The starting design was a 120-residue nanobody, modelled against a largely helical face of an ABM domain-containing protein from Nocardioides. All the structures and binding outcomes here came from computation, and none was measured.

Target sequence: MMVRVWEYDVPEDSVADFERVYGADGAWAKLFSSSEGFEGTELFVSLSRPGHYLTVDRFQDEASWRRFQTDHRDAYLELDAASEGFTVSERELAGPDVG

Starting nanobody, numbered sequentially like the target rather than by an antibody scheme: QVQLVESGGGLVQPGGSLRLSCAASGFTFSKSAMSWVRQAPGEGFEWVSSILSIGLAFDGDSAKGRFTTSRDDAKNTLYLQMSNLQPEDTGVYYCATFWRSESGQKDDSWGQGTQVTVSS

Structure prediction before any mutation:
């Protein structure tokens, strides 16, 4: 099982939009679901630090993730560019680097 | 040179509908994500919706269930079908495209906007 973990700081004004886009039924999860090996996304919010979030994206294995990168890299980059404005900062905590 | 020209705005009563269009030129529209962003008087920009080159559309919390974003790649045109409009939807609606260069730098292009006014 391959897991991607990202951390985000989200301004209060963007929380509703961020949760829609990054949640389990959001645009990122829908894009990843084009890979047969995608197993889901979970969104977690800090109980003590408002606006701090984690996403956990699960793939069956690293091969499933690499196949997604090969087949859908352009769409990944499009969504990344379109969604960056929802966060003040973002940081990968675990998983392979993705450009 | 990238050009984005919005049209279809106007005055409508609450509960009404409008269809906005954005004519695009100067880039490969069919390979680009497109977005709608709005600005109410005296406020900041608010993201409304986006649609990827592959046709995956997604929208903001304030637009959920009322607006449909679509694209016609043969006409290089982005659309926003708005329904059940409320006074809070009043603002200037902009068409925008966002991309990353090969070096990873982000860039954007915006149209001039089209005014939508919802009032009784």
């Amino acid at each position: 099982m391959m897991v991607r973990v990202w951390e985000y700081d989200v301004p209060e004004d963007s929380v509703a939009d961020f949760e829609r886009v990054y949640g389990a039924d959001g645009a990122w999860a829908k894009l990843f679901s084009s890979s047969e090996g995608f197993e889901g996304t979970e969104l977690f919010v800090s109980l003590s630090r408002p606006g701090h979030y984690l996403t956990v994206d699960r793939f069956q294995d690293e091969a499933s993730w690499r196949r997604f990168q090969t087949d859908h890299r352009d769409a990944y980059l499009e969504l990344d560019a379109a969604s960056e404005g929802f966060t003040v900062s973002e940081r990968e905590l675990a998983g392979p680097d993705v450009g | 040179q990238v050009q984005l020209v919005e049209s279809g705005g106007g005055l409508v009563q609450p509960g009404g509908s409008l269809r906005l269009s954005c004519a695009a030129s100067g880039f490969t529209f069919s390979k680009s994500a497109m977005s709608w962003v709005r600005q109410a008087p005296g406020e900041g920009f608010e993201w409304v919706s986006s649609i990827l080159s592959i046709g995956l559309a997604f929208d903001g919390d304030s637009a959920k269930g009322r607006f449909t974003t679509s694209r016609d790649d043969a006409k290089n045109t982005l659309y926003l079908q708005m329904s059940n409009l409320q006074p809070e939807d009043t603002g200037v609606y902009y068409c925008a495209t966002f991309w990353r260069s090969e070096s990873g730098q982000k860039d954007d292009s915006w149209g001039q906007g089209t005014q939508v006014t919802v009032s009784s």

The binder's CDR2 laid Leu52, Ile54, Leu56 and Phe58 on a mostly nonpolar target patch that included Val21, Ala27, Leu31, Ala75 and Leu79. Its Ser53 and the backbone of Ala33, in CDR1, hydrogen-bonded to the target's Glu78, while its Asp59 formed a salt bridge with the target's Arg20. Framework residues Trp47, Gly60 and Asp61 lay around the target's Asp17 and Arg20, and CDR3 met the stretch from Asp80 to Glu84. Each round made changes to the template, the best design up to that point.

With Ala33Val+Leu56Met, the binder's predicted engagement with the target was severely impaired. Ala33 had rested on the target's Glu78, and Leu56 on its Ala27, Lys30 and Leu31, but the variant could not be placed reliably. Flexible methionine may have filled that patch less well than branched leucine, though the two changes could not be separated.

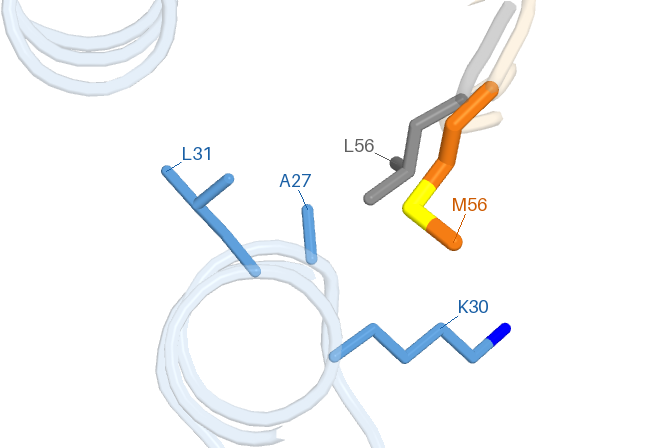
Leu56Met overlaid on the template's pose by the target's Ala27, Lys30 and Leu31, with the old side chain gray, the new one orange and target residues blue. Throughout, dashed lines are the polar contacts of just the one model drawn; the text follows the consensus of the predictions, so the two can differ.

In the round of Ser50Tyr+Leu56Ile+Asp59Glu, predicted binding suffered badly. No dependable pose emerged from these CDR2 changes. Ser50 had only grazed the target's Ala82, and a tyrosine ring may not have fitted there. Isoleucine also moved the branch point at 56, while glutamate lengthened the side chain that had paired with the target's Arg20.

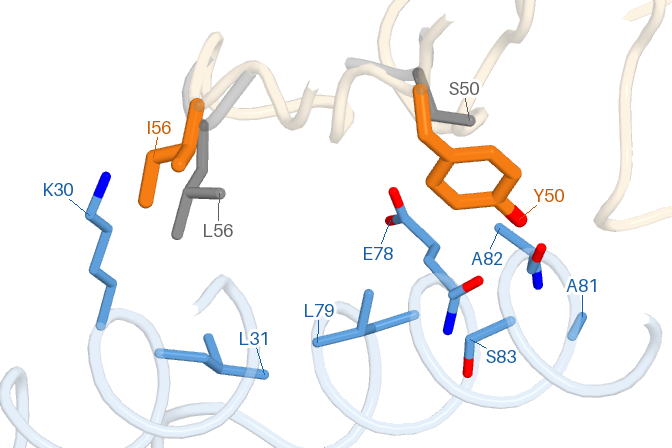
Leu56Ile and Ser50Tyr overlaid on the template's pose, with target residues including Lys30, Leu31, Leu79 and Ala82.

The Leu52Lys+Phe98Met variant's modelled engagement faded sharply. Leu52 had lain against the target's Glu78 and Leu79, and Phe98 in CDR3 against its Ala81. Lysine might seem a natural partner for Glu78, but it probably brought charge into a greasy contact, while methionine gave up a flat ring. The pose was too uncertain to test either explanation.

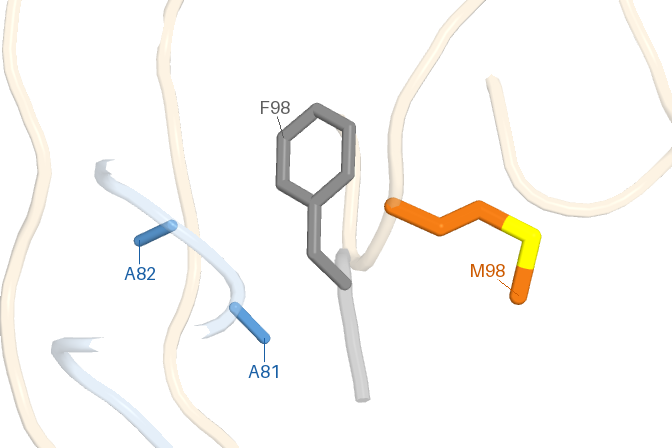
Phe98Met overlaid on the template's pose beside the target's Ala81 and Ala82.

When the binder took on Ser32Asn+Ser50Asn, its expected engagement was greatly weakened. The serines had merely brushed the target, Ser32 at Glu78 and Ser50 at Ala82, yet the variant found no convincing placement. Such light contacts did not explain so large an effect.

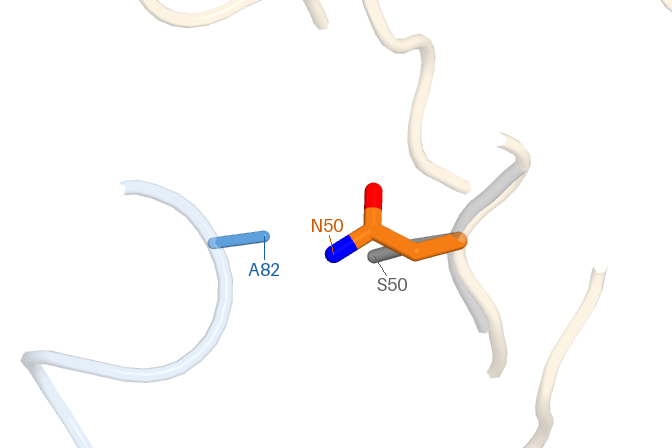
Ser50Asn beside the target's Ala82.

For Leu52Tyr+Leu56Val, computed binding fell steeply. Both leucines had sat on the target's nonpolar patch, near Leu79 and Leu31 respectively, and no trustworthy pose remained. Tyrosine may have crowded one site or valine underfilled the other, suggesting that shape mattered as well as hydrophobicity.

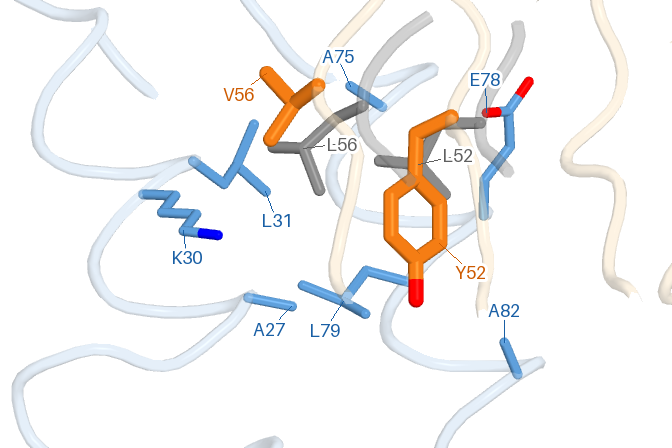
Leu52Tyr and Leu56Val among target residues including Ala27, Leu31, Glu78 and Leu79.

The Asp59Ser+Phe98Trp+Lys106Leu variant was predicted to engage far more weakly. It removed the charges that had paired with the target's Arg20 and Glu84, and put a larger ring where Phe98 had met the target's Ala81. Losing salt bridges at opposite ends of the interface could explain why it had no settled pose, as could the added bulk.

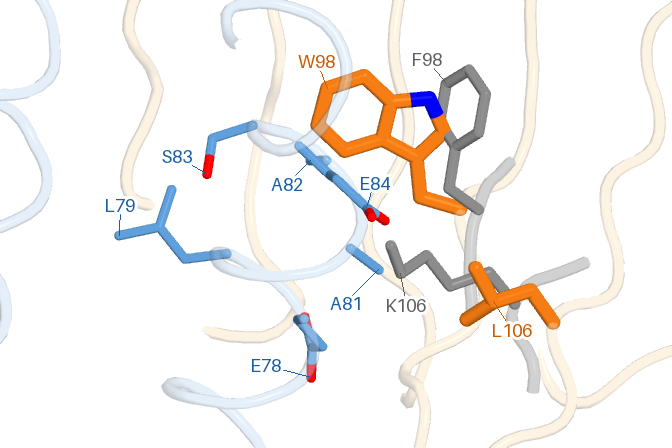
Phe98Trp and Lys106Leu overlaid on the template's pose, with target residues including Ala81, Ala82 and Glu84.

With Phe98Tyr+Lys106Arg, the binder's predicted engagement was greatly enhanced. Tyr98 kept the ring contact with the target's Ala81. Lys106 had formed a salt bridge with the target's Glu84, whereas Arg106 lay against that residue and hydrogen-bonded to the backbone of Ala81. Arginine's broad guanidinium group may have suited this helix by offering both a packing surface and hydrogen-bond donors, though neither change was tested alone. The variant became the template.

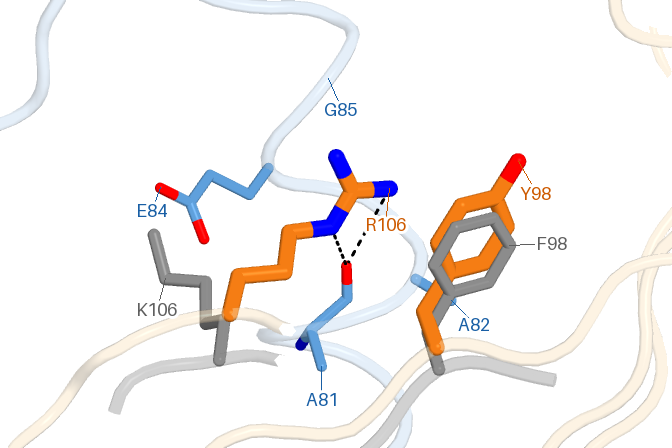
Lys106Arg and Phe98Tyr against the target's Ala81, Ala82, Glu84 and Gly85.

As for Ala33Val+Leu56Met+Arg100Tyr, modelled binding dropped far below the new template's. The change at 100 removed CDR3 salt bridges to the target's Asp80 and Glu84, while the others altered the side chains on its Glu78 and Leu31. No reliable pose was found. The same changes at 33 and 56 had fared poorly in the first round, so this said little about Tyr100.

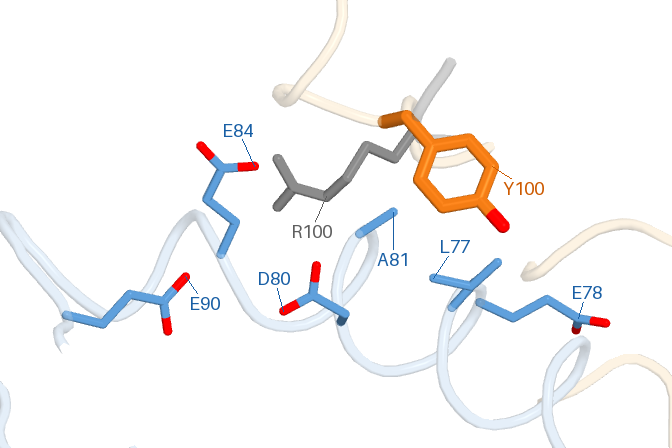
Arg100Tyr overlaid on the template's pose, with target residues including Asp80, Ala81 and Glu84.

The Leu56Trp+Tyr98Thr+Arg100Gln variant's expected engagement fell away heavily. Tryptophan brought much more bulk to the site on the target's Ala27, Lys30 and Leu31. Threonine removed the ring from its Ala81, and glutamine could not form salt bridges with its Asp80 and Glu84. Any of these might have left the binder without a clear pose.

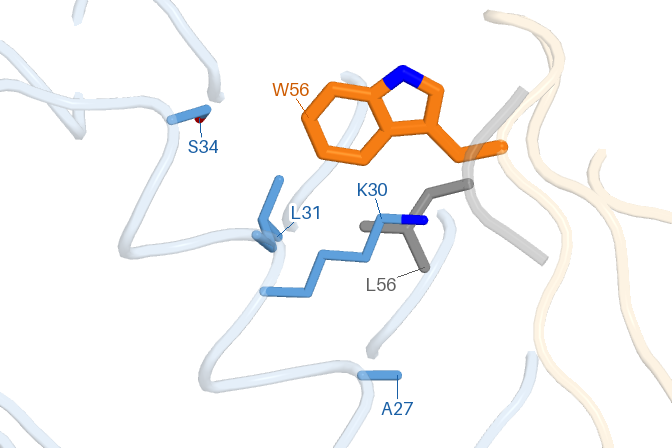
Leu56Trp beside the target's Ala27, Lys30, Leu31 and Ser34.

Once the binder took on Ala33Val+Arg100Tyr+Asp108Ser, its predicted engagement was plainly enhanced. Val33 no longer showed the backbone hydrogen bond to the target's Glu78, but it packed on both Glu78 and Ala82. Tyr100 traded arginine's salt bridges for a hydrogen bond to the target's Asp80 and packing on Asp80 and Ala81. The binder's Arg106 gained a salt bridge with the target's Glu84, while position 108 had no lasting contact before or after.

Closer cover of the small alanines may have helped, though no single change earned the credit. Because this variant shared Val33 and Tyr100 with the eighth round's, Leu56Met became the likelier cause of that loss, although Asp108Ser also differed between them. This design became the template.

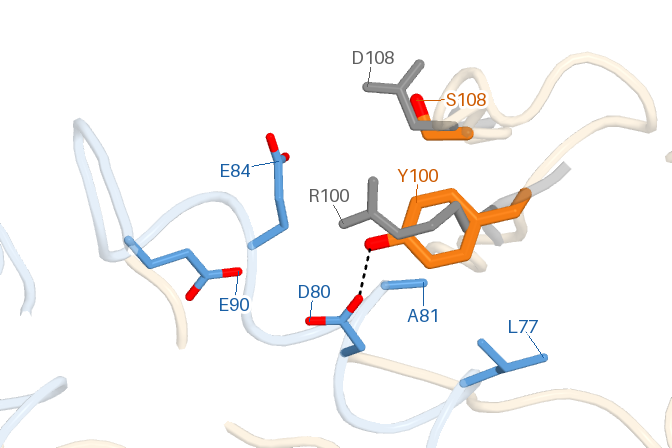
Arg100Tyr and Asp108Ser, with target residues including Leu77, Asp80, Ala81 and Glu84.

In the case of Ser32His+Asp59Trp+Arg106His, computed binding suffered greatly. The binder shifted, and none of the new side chains held a steady contact. Gone were the salt bridges to the target's Arg20 and Glu84, and the binder's Val33, Tyr98 and Tyr100 lost contacts with the target's Ala82, Ala81 and Asp80, respectively. The charged side chains at 59 and 106 had probably helped hold the binder in register.

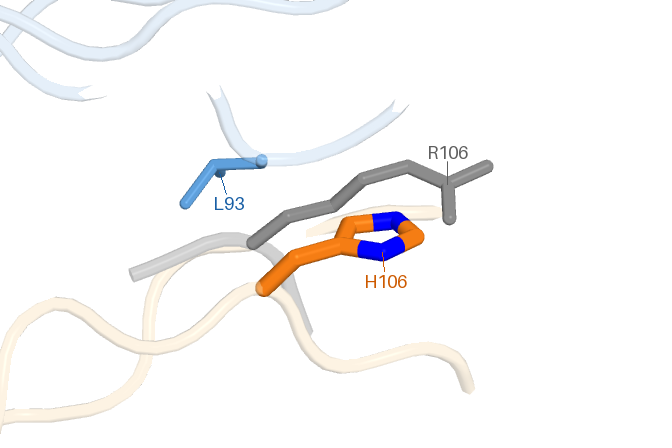
Arg106His with the template overlaid on the variant's pose, near the target's Leu93.

The Ser32His+Tyr100Arg+Ser101Asp variant's predicted engagement remained about steady. His32 only skimmed the target's Glu78, as serine had, and position 101 stayed out of contact. Arg100 replaced tyrosine's contacts with salt bridges to the target's Asp80 and Glu84, while the binder's Arg106 lost its own bridge to Glu84, as though the arginines competed. The binder's Lys64 also came against the like-charged Arg20 of the target. Gains and losses apparently balanced, and the template was kept.

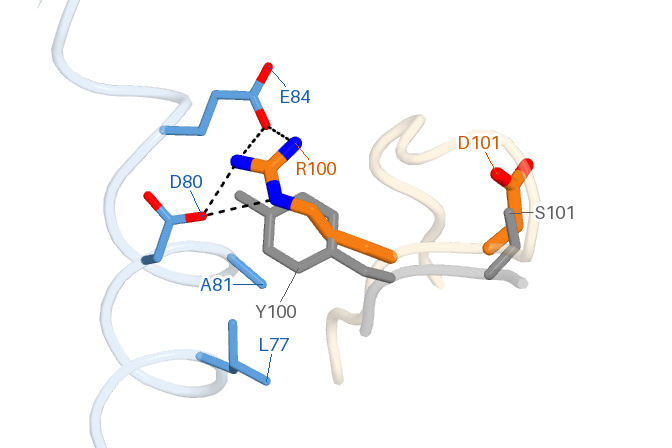
Tyr100Arg and Ser101Asp, with the target's Leu77, Asp80, Ala81 and Glu84.

With Ser53Ile+Asp59Tyr, the binder's modelled engagement was badly impaired. Ser53 had hydrogen-bonded to the target's Glu78 through both backbone and side chain, and Asp59 had paired with its Arg20. Isoleucine has no hydroxyl and tyrosine no negative charge, which may be why no credible pose survived.

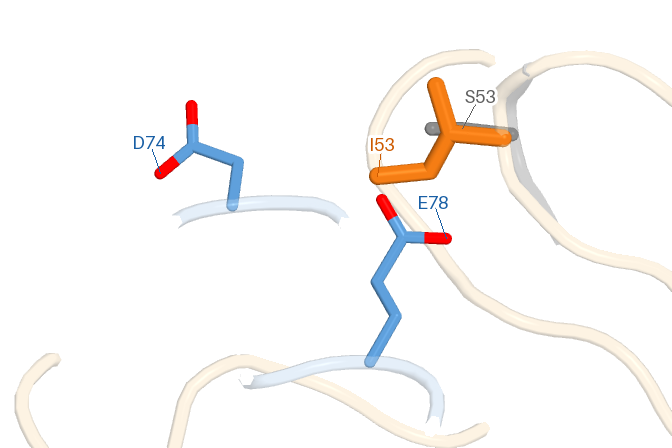
Ser53Ile overlaid on the template's pose beside the target's Asp74 and Glu78.

For Tyr98Phe+Tyr100Arg+Asp107Gln, predicted binding plainly declined. In this template Tyr98 covered the target's Ala81 and Ala82, whereas Phe98 reached only Ala81. Arg100 again bridged to the target's Asp80 and Glu84, and position 107 made no steady contact either way. Since Arg100 had been tolerated in the twelfth round, the loss of tyrosine at 98 was the likelier cause, though it was not isolated.

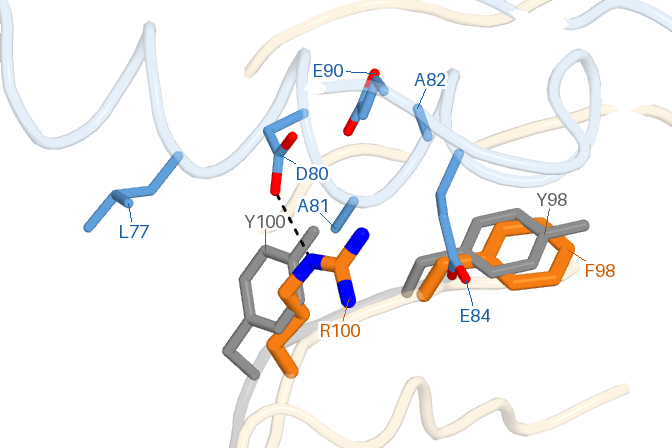
Tyr100Arg and Tyr98Phe, with target residues including Asp80, Ala81, Ala82 and Glu84.

The Val33Tyr+Ser53Arg+Tyr100Arg variant's computed engagement dropped sharply. With no secure pose to inspect, suspicion fell on positions 33 and 53, because Arg100 had been accommodated before. Tyrosine was probably too large for valine's place on the target's Glu78 and Ala82, and arginine may have been too long to reproduce serine's close hydrogen bonding to Glu78.

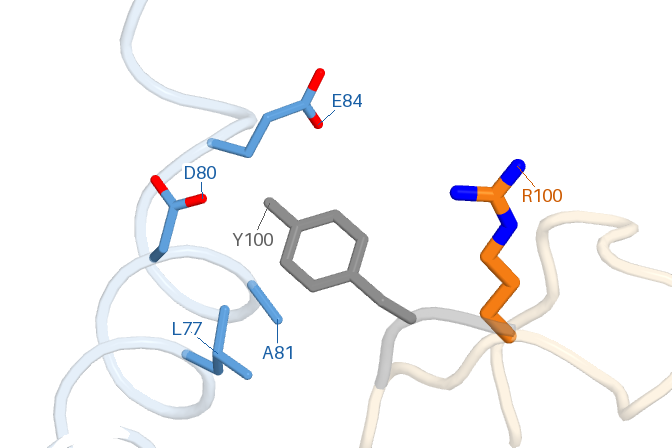
Tyr100Arg overlaid on the template's pose, with the target's Leu77, Asp80, Ala81 and Glu84.

When the binder carried Ser32Thr+Ser53Asn+Tyr98Arg, its expected engagement was heavily reduced. Its placement became uncertain. Ser32 had scarcely reached the target, but asparagine at 53 may have altered the hydrogen-bond geometry at the target's Glu78, and arginine at 98 put a charge where a ring had covered its Ala81 and Ala82.

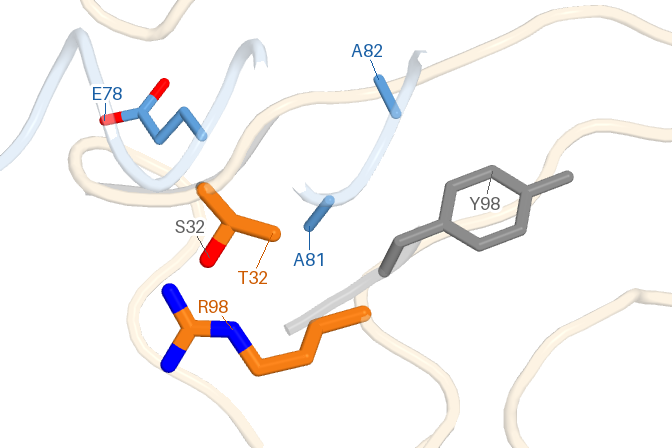
Tyr98Arg and Ser32Thr overlaid on the template's pose, with the target's Glu78, Ala81 and Ala82.

As for Ser32Arg+Ser35Asp+Ser53Arg, modelled binding suffered severely. Ser32 and Ser53 had faced the target's Glu78, yet offering it arginines produced no well-defined pose. The lost hydroxyl at 53 was one possible cause. Another was the charge introduced at 35 in CDR1, where serine had lightly touched the target's nonpolar Ala82.

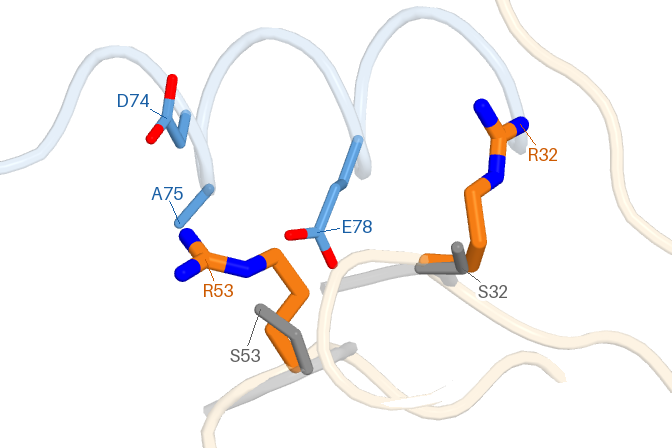
Ser53Arg and Ser32Arg overlaid on the template's pose, with the target's Asp74, Ala75 and Glu78.

The Lys31Arg+Val33Lys+Leu52Val variant's predicted engagement faded greatly. Lys31 had been marginal to the interface, but Val33 and Leu52 had packed around the target's Glu78, reaching its Ala82 and Leu79 respectively. A long, charged side chain at 33 and a shorter one at 52 probably disturbed that fit, although no pose was firm enough to show it.

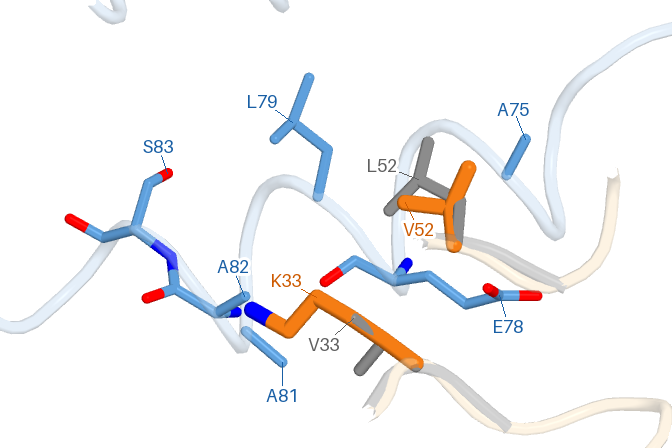
Val33Lys and Leu52Val overlaid on the template's pose, with target residues including Glu78, Leu79 and Ala82.

The best design was the tenth round's, carrying Ala33Val+Phe98Tyr+Arg100Tyr+Lys106Arg+Asp108Ser. Its interface was modelled with confidence, and its predicted binding was far better than that of the starting design.

Its sequence: QVQLVESGGGLVQPGGSLRLSCAASGFTFSKSVMSWVRQAPGEGFEWVSSILSIGLAFDGDSAKGRFTTSRDDAKNTLYLQMSNLQPEDTGVYYCATYWYSESGQRDSSWGQGTQVTVSS

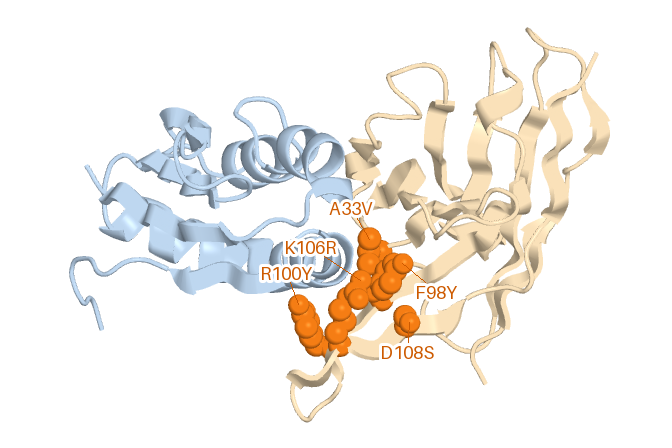
The whole final complex, with the target pale blue, the binder pale orange and side chains that differ from the start as orange spheres.

The predictions favored keeping the binder's CDR2 intact: leucines at 52 and 56 on the target's nonpolar patch, a small hydroxyl at 53 for its Glu78, and aspartate at 59 for its Arg20. Every variant that altered one of these fared far worse, though always alongside other changes. The binder's Trp47, Ile54, Phe58 and Asp61 also carried the interface but were never varied.

The gains came along the target's Glu78 to Glu84 stretch. There the predictions favored a small nonpolar side chain such as valine at binder position 33, tyrosine at 98 over the target's Ala81 and Ala82, and arginine at 106 for its Ala81 backbone and Glu84. Position 100 accepted tyrosine or arginine opposite the target's Asp80, with tyrosine appearing to leave Glu84 free for Arg106. They weighed against bulk or charge at 33, 50 and 52, against giving up the ring at 98, and against crowding the target's Glu78 with positive side chains, since that acid seemed better served by close packing and a serine's hydrogen bonds.